# Fitting a minibinder to Fumarase D

Small side chains make an awkward surface to grip. The site on Fumarase D from Enterobacterales combines a helical face, rich in alanine, glycine and branched hydrophobic residues, with polar groups on that helix and the neighboring loops. A binder has to cover such a surface without colliding with it or stranding polar atoms away from water. All structures and binding effects described here were computed, and none is an experimental finding.

Target sequence: MDYENNEEEAAMLANAIGIAVVRLIANGVTISRDNLSDELERTRRELGNVIGKAVNRDAAQLVRRGK

Starting 94-residue minibinder: MSRRERRRRRRKKYLKKASRIISEILKEVPGEDLKAFLEDEENLRKLVKKLVSNVKDPEDGMIANMALAILALFVLGEISIKEMMEKLRRLFSQ

The two are predicted to dock like this:
């Protein structure tokens, strides 16, 4: 079964990654696979909603797998 | 003018500004030097500041974030320069 929300999911993942990038830059942290995935995991833990947690978890996994 | 129509105009205005900001970098920096340019913390900070300072509502912020994500994926080697350009083109054509 094809997932018909692929574009919306991709946009949410990209948005989460972009937020993490901005935060790393604001903190003077180098943009690396490890630093970006760690920031996404931190955001996942801090968020209080199920959707936001899932998006940041998936984004962190995407960044970590993209070797 | 309806609320929906006003939102569309603001979004198109921001898309044009964001597209211009990124296109200027792509014109000034040769493709072979682009990764090194974006890896420089000061260059990246200046780019983020330009994109974010023009944000007036959440939808514009999402566009800025998506553009930064695409650039970050290019810097990390996850996508090629061709893929990056195509993703940016699609983003700014909305």
């Amino acid at each position: 079964m094809d997932y018909e929300n692929n574009e919306e999911e991709a946009a949410m993942l990209a948005n989460a990654i972009g937020i993490a990038v901005v935060r790393l830059i604001a903190n003077g942290v180098t943009i690396s696979r490890d630093n970006l995935s760690d920031e996404l995991e931190r955001t996942r833990r801090e968020l209080g909603n199920v959707i936001g947690k899932a998006v940041n978890r998936d984004a962190a996994q995407l960044v970590r797998r993209g070797k | 003018m309806s609320r929906r129509e006003r939102r569309r105009r603001r979004r198109k205005k921001y898309l044009k500004k964001a597209s211009r900001i990124i296109s200027e970098i792509l014109k000034e920096v040769p493709g072979e030097d682009l990764k090194a340019f974006l890896e420089d913390e000061e260059n990246l900070r200046k780019l983020v500041k330009k994109l974010v300072s023009n944000v007036k509502d959440p939808e514009d912020g999402m566009i800025a974030n998506m553009a930064l994500a695409i650039l970050a994926l290019f810097v990390l080697g996850e996508i090629s320069i061709k893929e990056m350009m195509e993703k940016l083109r699609r983003l700014f054509s909305q």

Initially, the binder's helix 3 rested against target Val22 and Ile25. Its helix 4 ran along the target from Ala11 to Gly18 and reached Ile31 and Ser32, while binder Glu78 formed a salt bridge with target Arg33. Each round mutated the binder and was compared with the working design, the best one so far.

## Round 1: p.Asn65Tyr + p.Leu68Lys

This pair seemed, in the prediction, to hurt binding badly. In helix 4, Asn65 had hydrogen-bonded to target Asn15 and lain against Gly18, while Leu68 had grazed target Val22. The variant had no reliable bound structure. A bulky ring over glycine or a charge beside valine could each have been responsible.

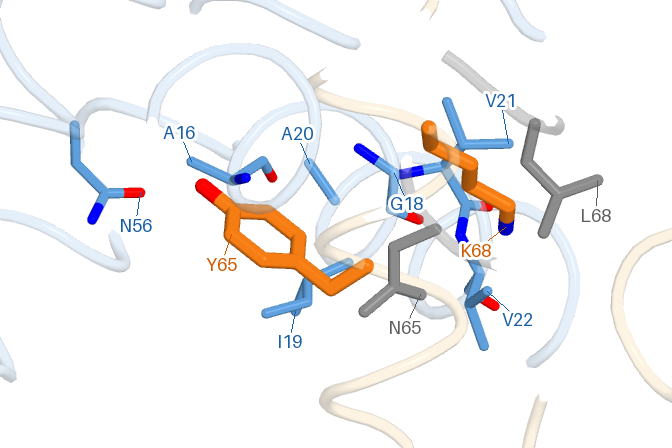
The p.Asn65Tyr + p.Leu68Lys variant laid onto the earlier pose near target Gly18, Ile19 and Val22, with old side chains gray, new ones orange and target residues blue. Only one of the repeated predictions is pictured each time, with dashes for its possible hydrogen bonds; the text follows the consensus of the predictions, so the two can differ.

## Round 2: p.Ala69Gly + p.Leu76Phe

These mutations brought a large gain in predicted affinity, and both entered the working design. In helix 4, Ala69 had packed against target Ala14 and Ile17, whereas glycine only skimmed them and Gly18. Phe76 kept leucine's contacts with target Ile31 and Ser32 and added Arg33, including a hydrogen bond involving the backbone. Binder Leu44 also shifted from target Ile25 to Ile31. Perhaps losing a methyl group let the helix settle while the ring covered more surface, though this round could not apportion the credit.

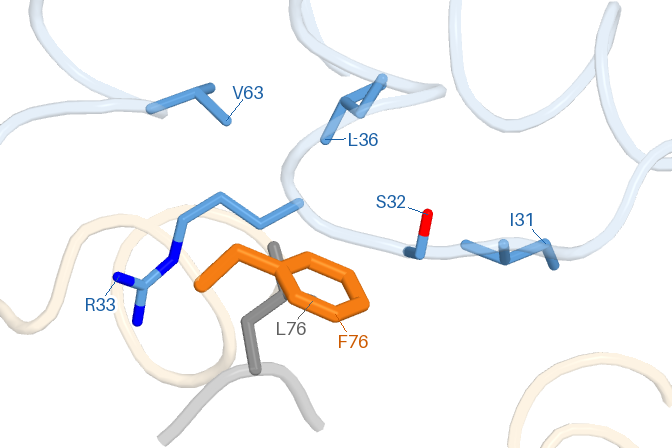
The p.Leu76Phe mutation beside target Ile31, Ser32, Arg33 and Leu36.

## Round 3: p.Leu73Asp + p.Ile79Phe

All told, this variant was predicted to bind far more weakly. Leu73, in helix 4, had packed against target Ile17 and Leu62, while the loop residue Ile79 had made no lasting contact. No credible complex emerged. Burying a carboxylate between hydrocarbon side chains is costly, making Asp73 the likelier culprit, although it was not tested alone.

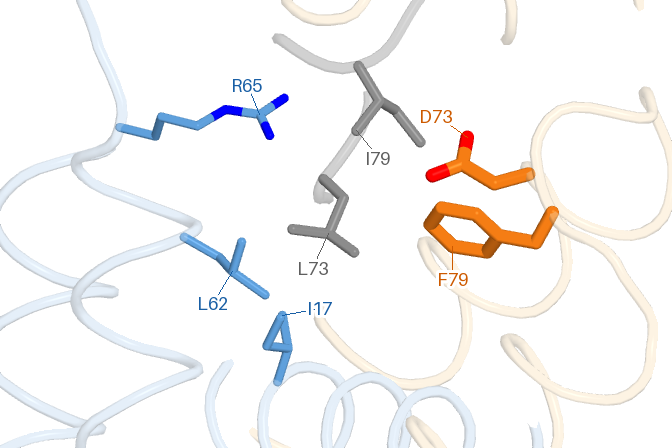
The p.Leu73Asp + p.Ile79Phe variant superimposed on the earlier pose, near target Ile17, Leu62 and Arg65.

## Round 4: p.Asn65Asp

Relative to the working design, p.Asn65Asp was predicted to be highly detrimental. Aspartate still lay against target Gly18 and Ile19 but lost both the hydrogen bond and the packing with Asn15, and binder Met66 lost target Ala14. Aspartate has nearly asparagine's shape, so the penalty probably came from exchanging a neutral amide, able to donate hydrogen bonds, for a partly buried charge.

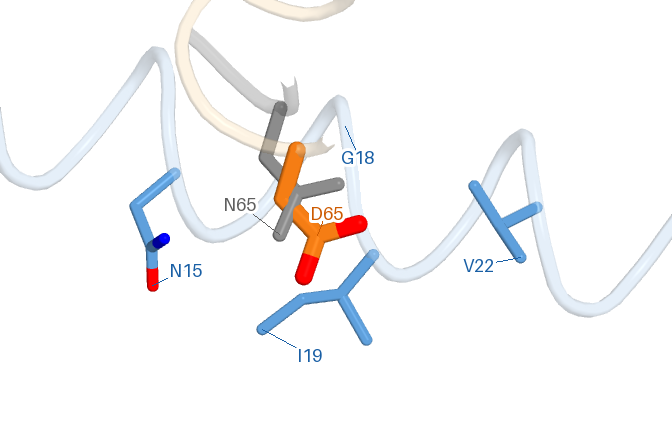
The p.Asn65Asp mutation among target Asn15, Gly18, Ile19 and Val22.

## Round 5: p.Gly69Phe + p.Glu78Gln

The model left this variant much less able to bind, with no dependable docking. Gly69 had faced target Ala14, Ile17 and Gly18 at close range, where a phenyl ring would plausibly force the helices apart. Glutamine also removed the charge that Glu78, in the loop after helix 4, had paired with target Arg33. The two effects could not be separated.

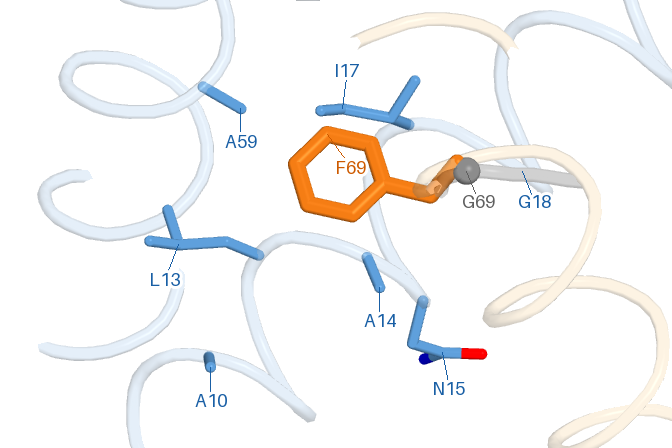
The p.Gly69Phe mutation, overlaid on the earlier pose near target Ala14, Ile17 and Gly18.

## Round 6: p.Leu68His

I read p.Leu68His as a large loss for predicted binding. Leucine had only brushed target Gly18 and Val22, yet replacing it was enough to leave the binder without a convincing placement. Such light contacts did not explain the result. A rigid, polar ring may have fitted poorly there or disturbed the binder's own packing.

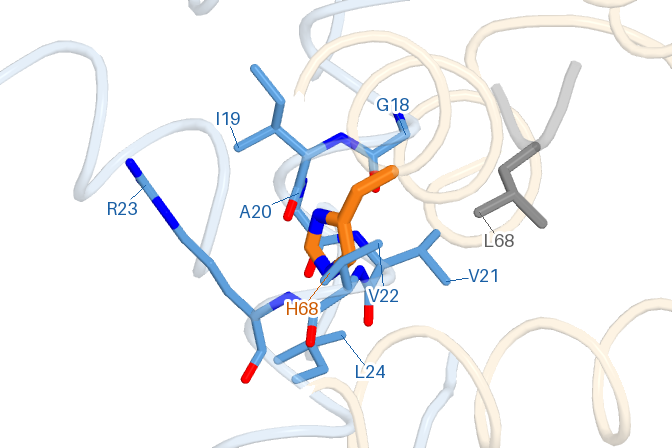
The p.Leu68His mutation, placed on the earlier pose beside target Gly18, Val21 and Val22.

## Round 7: p.Arg45Glu + p.Phe76Glu

These two glutamates appeared to damage modelled binding severely, and the bound arrangement became uncertain. Arg45, in helix 3, had rested on target Ile25; arginine's long aliphatic stem can serve as a packing surface. Phe76 had covered target Ile31 through Arg33. Both replacements offered less hydrocarbon, and having Arg33 nearby evidently did not rescue the acidic pair.

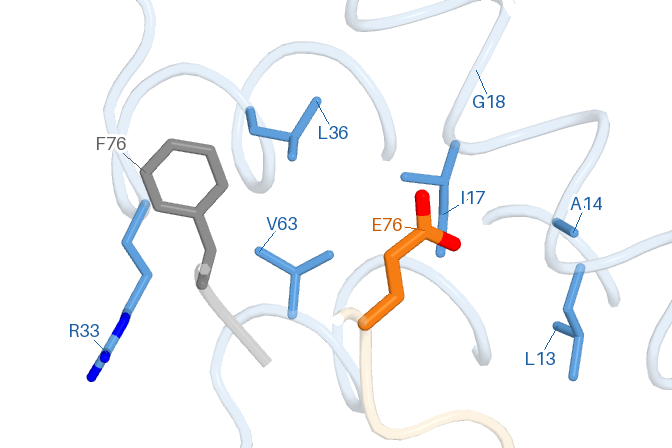
The p.Phe76Glu mutation in the variant laid onto the earlier pose, with target Ile17, Arg33, Leu36 and Val63.

## Round 8: p.Arg45Asp + p.Leu68Phe

With this pair, much of the computed affinity was lost, along with any trustworthy pose. Aspartate probably could not reproduce Arg45's packing on target Ile25. Phenylalanine kept position 68 hydrophobic but put a wider side chain beside target Gly18 and Val22. Either could have caused the loss.

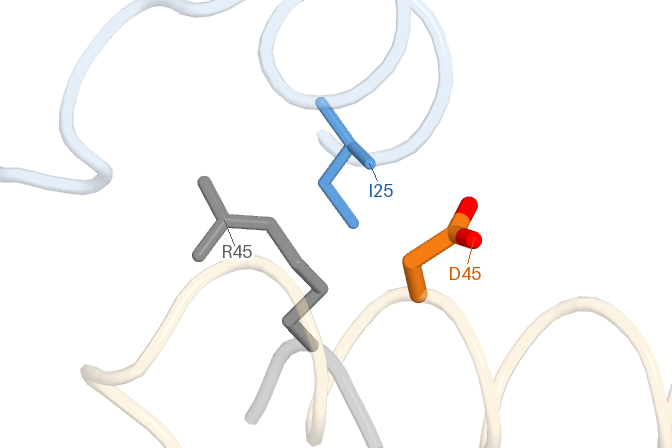
The p.Arg45Asp mutation near target Ile25.

## Round 9: p.Asn65His

Overall, the p.Asn65His variant was expected to bind more weakly, though the drop was smaller than with aspartate. Histidine preserved the packing against target Asn15, Gly18 and Ile19 but made no hydrogen bond to Asn15. Binder Glu78 picked up target Leu62 without offsetting the loss. A mostly neutral ring was apparently an imperfect substitute for the compact amide.

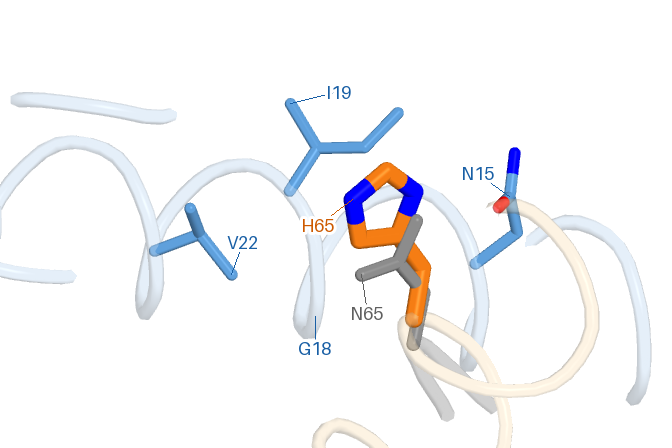
The p.Asn65His mutation beside target Asn15, Gly18 and Ile19.

## Round 10: p.Asn65Arg + p.Ala72Ser

Compared with the working design, this combination was computed to be strongly unfavorable. Arg65 retained a hydrogen bond to target Asn15 but stopped packing against it. Further along helix 4, Ala72 had lightly touched target Ile17, Val21 and Leu36, and serine reached only the first two. Keeping the hydrogen bond was therefore insufficient; arginine's size and charge, or a hydroxyl in greasy surroundings, may have outweighed it.

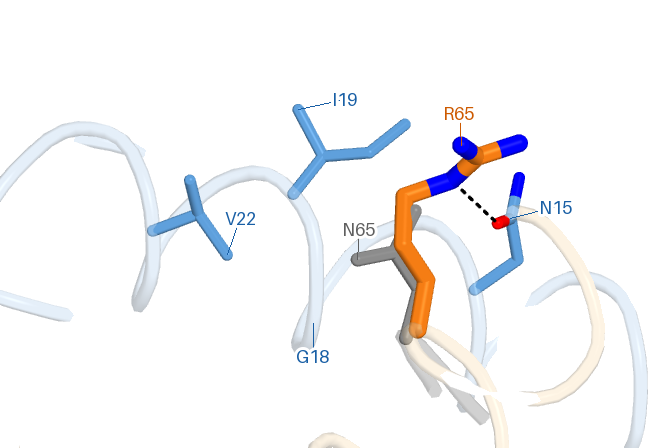
The p.Asn65Arg mutation near target Asn15, Gly18 and Ile19.

## Round 11: p.Glu78Val

This mutation was predicted to leave the binder better able to bind, and it joined the working design. Valine gave up the salt bridge with target Arg33 and packed against Leu62 instead. Binder Phe76 gained a backbone-to-backbone hydrogen bond with target Lys67, although Asn65 lost its bond to target Asn15 and Met66 lost target Ala14. Exposed salt bridges often contribute little because water competes for both partners, which may be why the exchange paid.

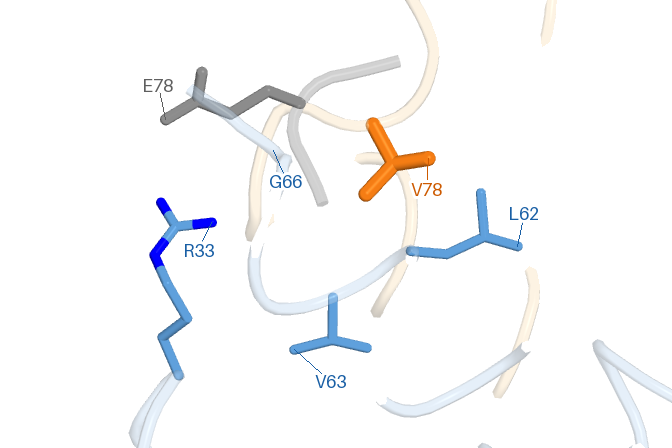
The p.Glu78Val mutation with target Arg33, Leu62, Val63 and Gly66.

## Round 12: p.Glu41Leu

To my eye, p.Glu41Leu was a non-event for predicted binding. Glu41, in helix 3, had just reached target Val29 and Thr30. Leucine packed on Val29, and binder Leu44 regained target Ile25, but these additions at the interface's edge brought no clear benefit. Glu41 stayed.

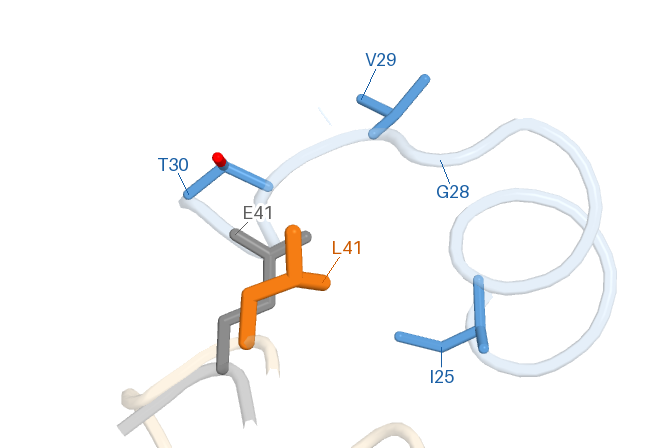
The p.Glu41Leu mutation near target Ile25, Val29 and Thr30.

## Round 13: p.Gly69Ala + p.Val78Glu

Restoring these two starting residues seemed to hurt predicted binding greatly, and no reliable complex formed. Val78's nonpolar contact with target Leu62 was given up, and a methyl group returned opposite target Ala14, Ile17 and Gly18. This variant differed from the well-docked round 2 design only at position 69, which pointed to alanine as the main problem. Since Ala69 had docked alongside Leu76, the fit achieved with Phe76 apparently depended on glycine.

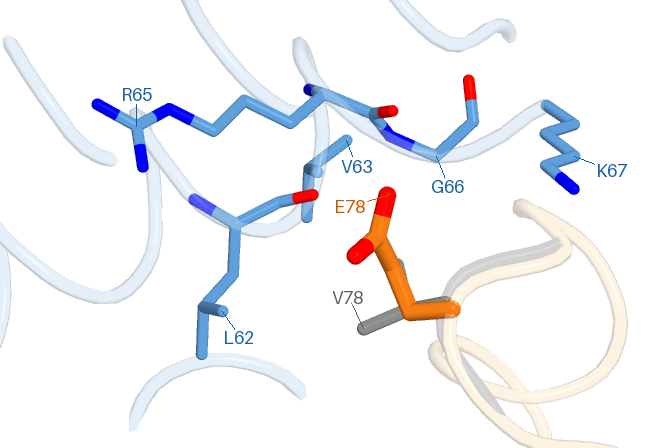
The p.Val78Glu mutation, overlaid on the earlier pose beside target Leu62, Val63 and Lys67.

## Round 14: p.Met62Lys + p.Phe76Asp

Modelled affinity fell sharply as a result of these mutations, and the binder's position was unresolved. Met62, in helix 4, had made only glancing contact with target Asn15. Phe76 had packed against target Ile31, Ser32, Arg33 and Leu36, with backbone hydrogen bonds to Arg33 and Lys67. Replacing that ring with a short acid was probably the larger disruption, though Lys62 may have contributed.

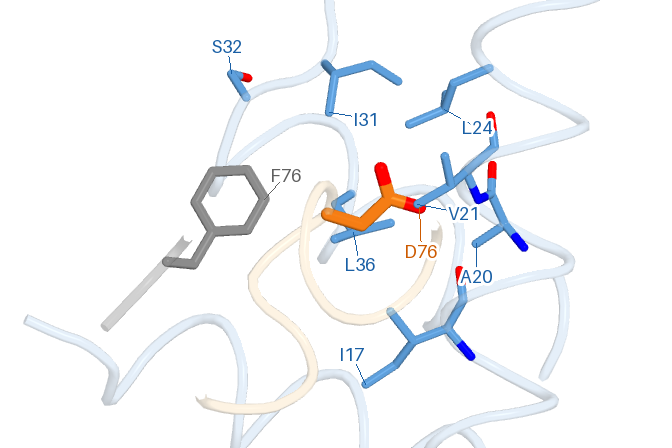
The p.Phe76Asp mutation, set on the earlier pose near target Ile31, Ser32 and Leu36.

## Round 15: p.Glu41Tyr + p.Phe76Gln

Taken together, these changes gave a far weaker predicted binder with no settled pose. Tyrosine added bulk where Glu41 had skimmed target Val29 and Thr30. Glutamine was uncharged but lacked the broad nonpolar face that Phe76 had presented to target Ile31 and Leu36. All three polar replacements at position 76 thus fared poorly, although each came with a second mutation.

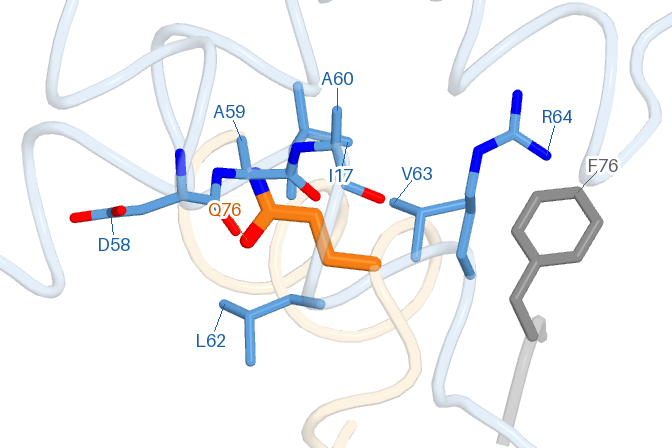
The p.Phe76Gln mutation, superimposed on the earlier pose with target Ile17, Leu62 and Val63.

## Round 16: p.Met66Gln

The prediction made p.Met66Gln beneficial relative to the working design, and it was carried forward. Methionine, in helix 4, had packed against target Ala11 and Asn15; glutamine kept both and added Ala14. Binder Asn65 recovered its hydrogen bond to target Asn15, and Leu44 again met target Ile25. A side chain of similar length with a polar tip may have suited this partly polar patch better, although Gln66 showed no hydrogen bond of its own to the target.

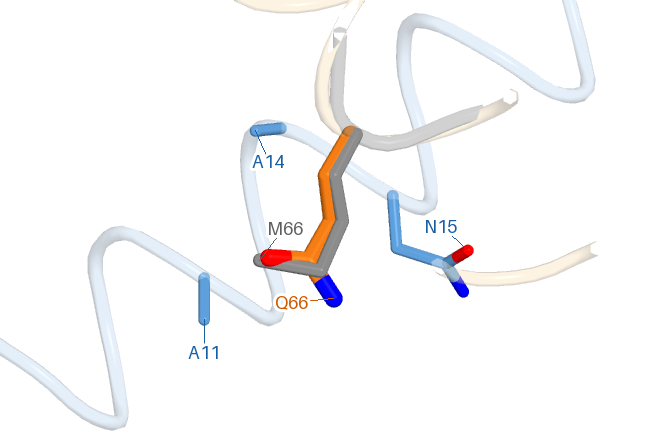
The p.Met66Gln mutation against target Ala11, Ala14 and Asn15.

## Round 17: p.Asp40Asn

This variant was expected to bind about as well as before, and it was not kept. Neither residue at this loop position made sustained contact with the target, so removing the charge plausibly mattered little. A backbone hydrogen bond appeared between binder Gly77 and target Lys67 without evident benefit.

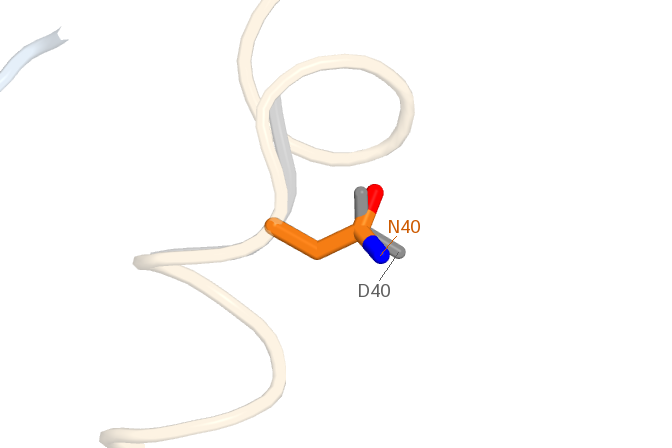
The p.Asp40Asn mutation, with no target residue close enough to be drawn.

## Round 18: p.Glu41Leu + p.Gly69Asn

I took this pair as a heavy loss for computed binding, with no believable docked structure. Glu41 had by then formed a hydrogen bond with target Thr30, which leucine's side chain could not make. Still, Leu41 had been harmless in a slightly different background. Suspicion fell mainly on Asn69, which added a side chain in the narrow space facing target Ala14, Ile17 and Gly18.

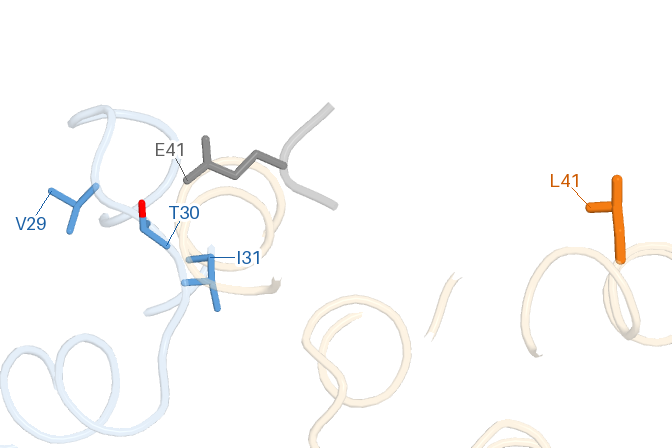
The p.Glu41Leu mutation, laid onto the earlier pose near target Val29, Thr30 and Ile31.

## The resulting design

The best design was that of round 16, carrying p.Met66Gln + p.Ala69Gly + p.Leu76Phe + p.Glu78Val. It was predicted to bind far better than the starting design, with a confidently modelled interface.

Final sequence: MSRRERRRRRRKKYLKKASRIISEILKEVPGEDLKAFLEDEENLRKLVKKLVSNVKDPEDGMIANQALGILALFVFGVISIKEMMEKLRRLFSQ

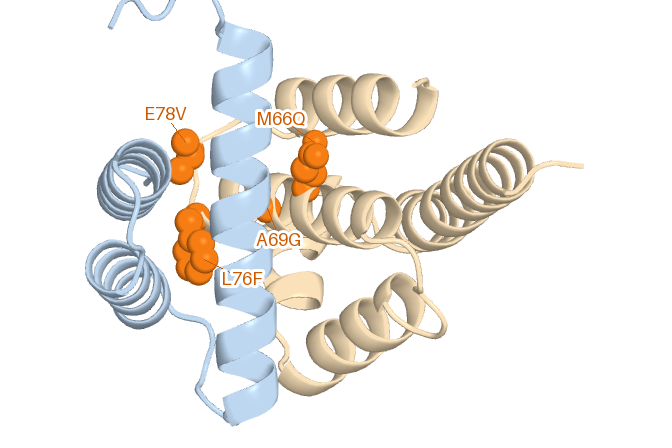
The whole final complex, with the target pale blue, the binder pale orange and side chains that differ from the start as orange spheres.

## What this target wants from a binder

The predictions favored a closely fitted helix 4. They preferred neutral amides at binder positions 65 and 66 around target Asn15, glycine at 69 opposite target Ala14 and Gly18, and phenylalanine at 76 against target Ile31, Ser32, Arg33 and Leu36. At 78, valine packing on target Leu62 was preferred to a salt bridge.

Supporting contacts came from binder Leu73 on target Ile17, and from Leu44, Arg45 and Val48 around target Ile25. Binder Glu41 hydrogen-bonded to target Thr30 and Arg90 paired with target Glu7, though neither bond was shown to be necessary. Leu68 was worth keeping despite its faint contacts.

The predictions disfavored charge or extra bulk at 65, histidine at 68, and any side chain tried at 69 once Phe76 was present. On the weaker evidence of paired mutations, they also argued against acids at 45 and 73 and polar residues at 76.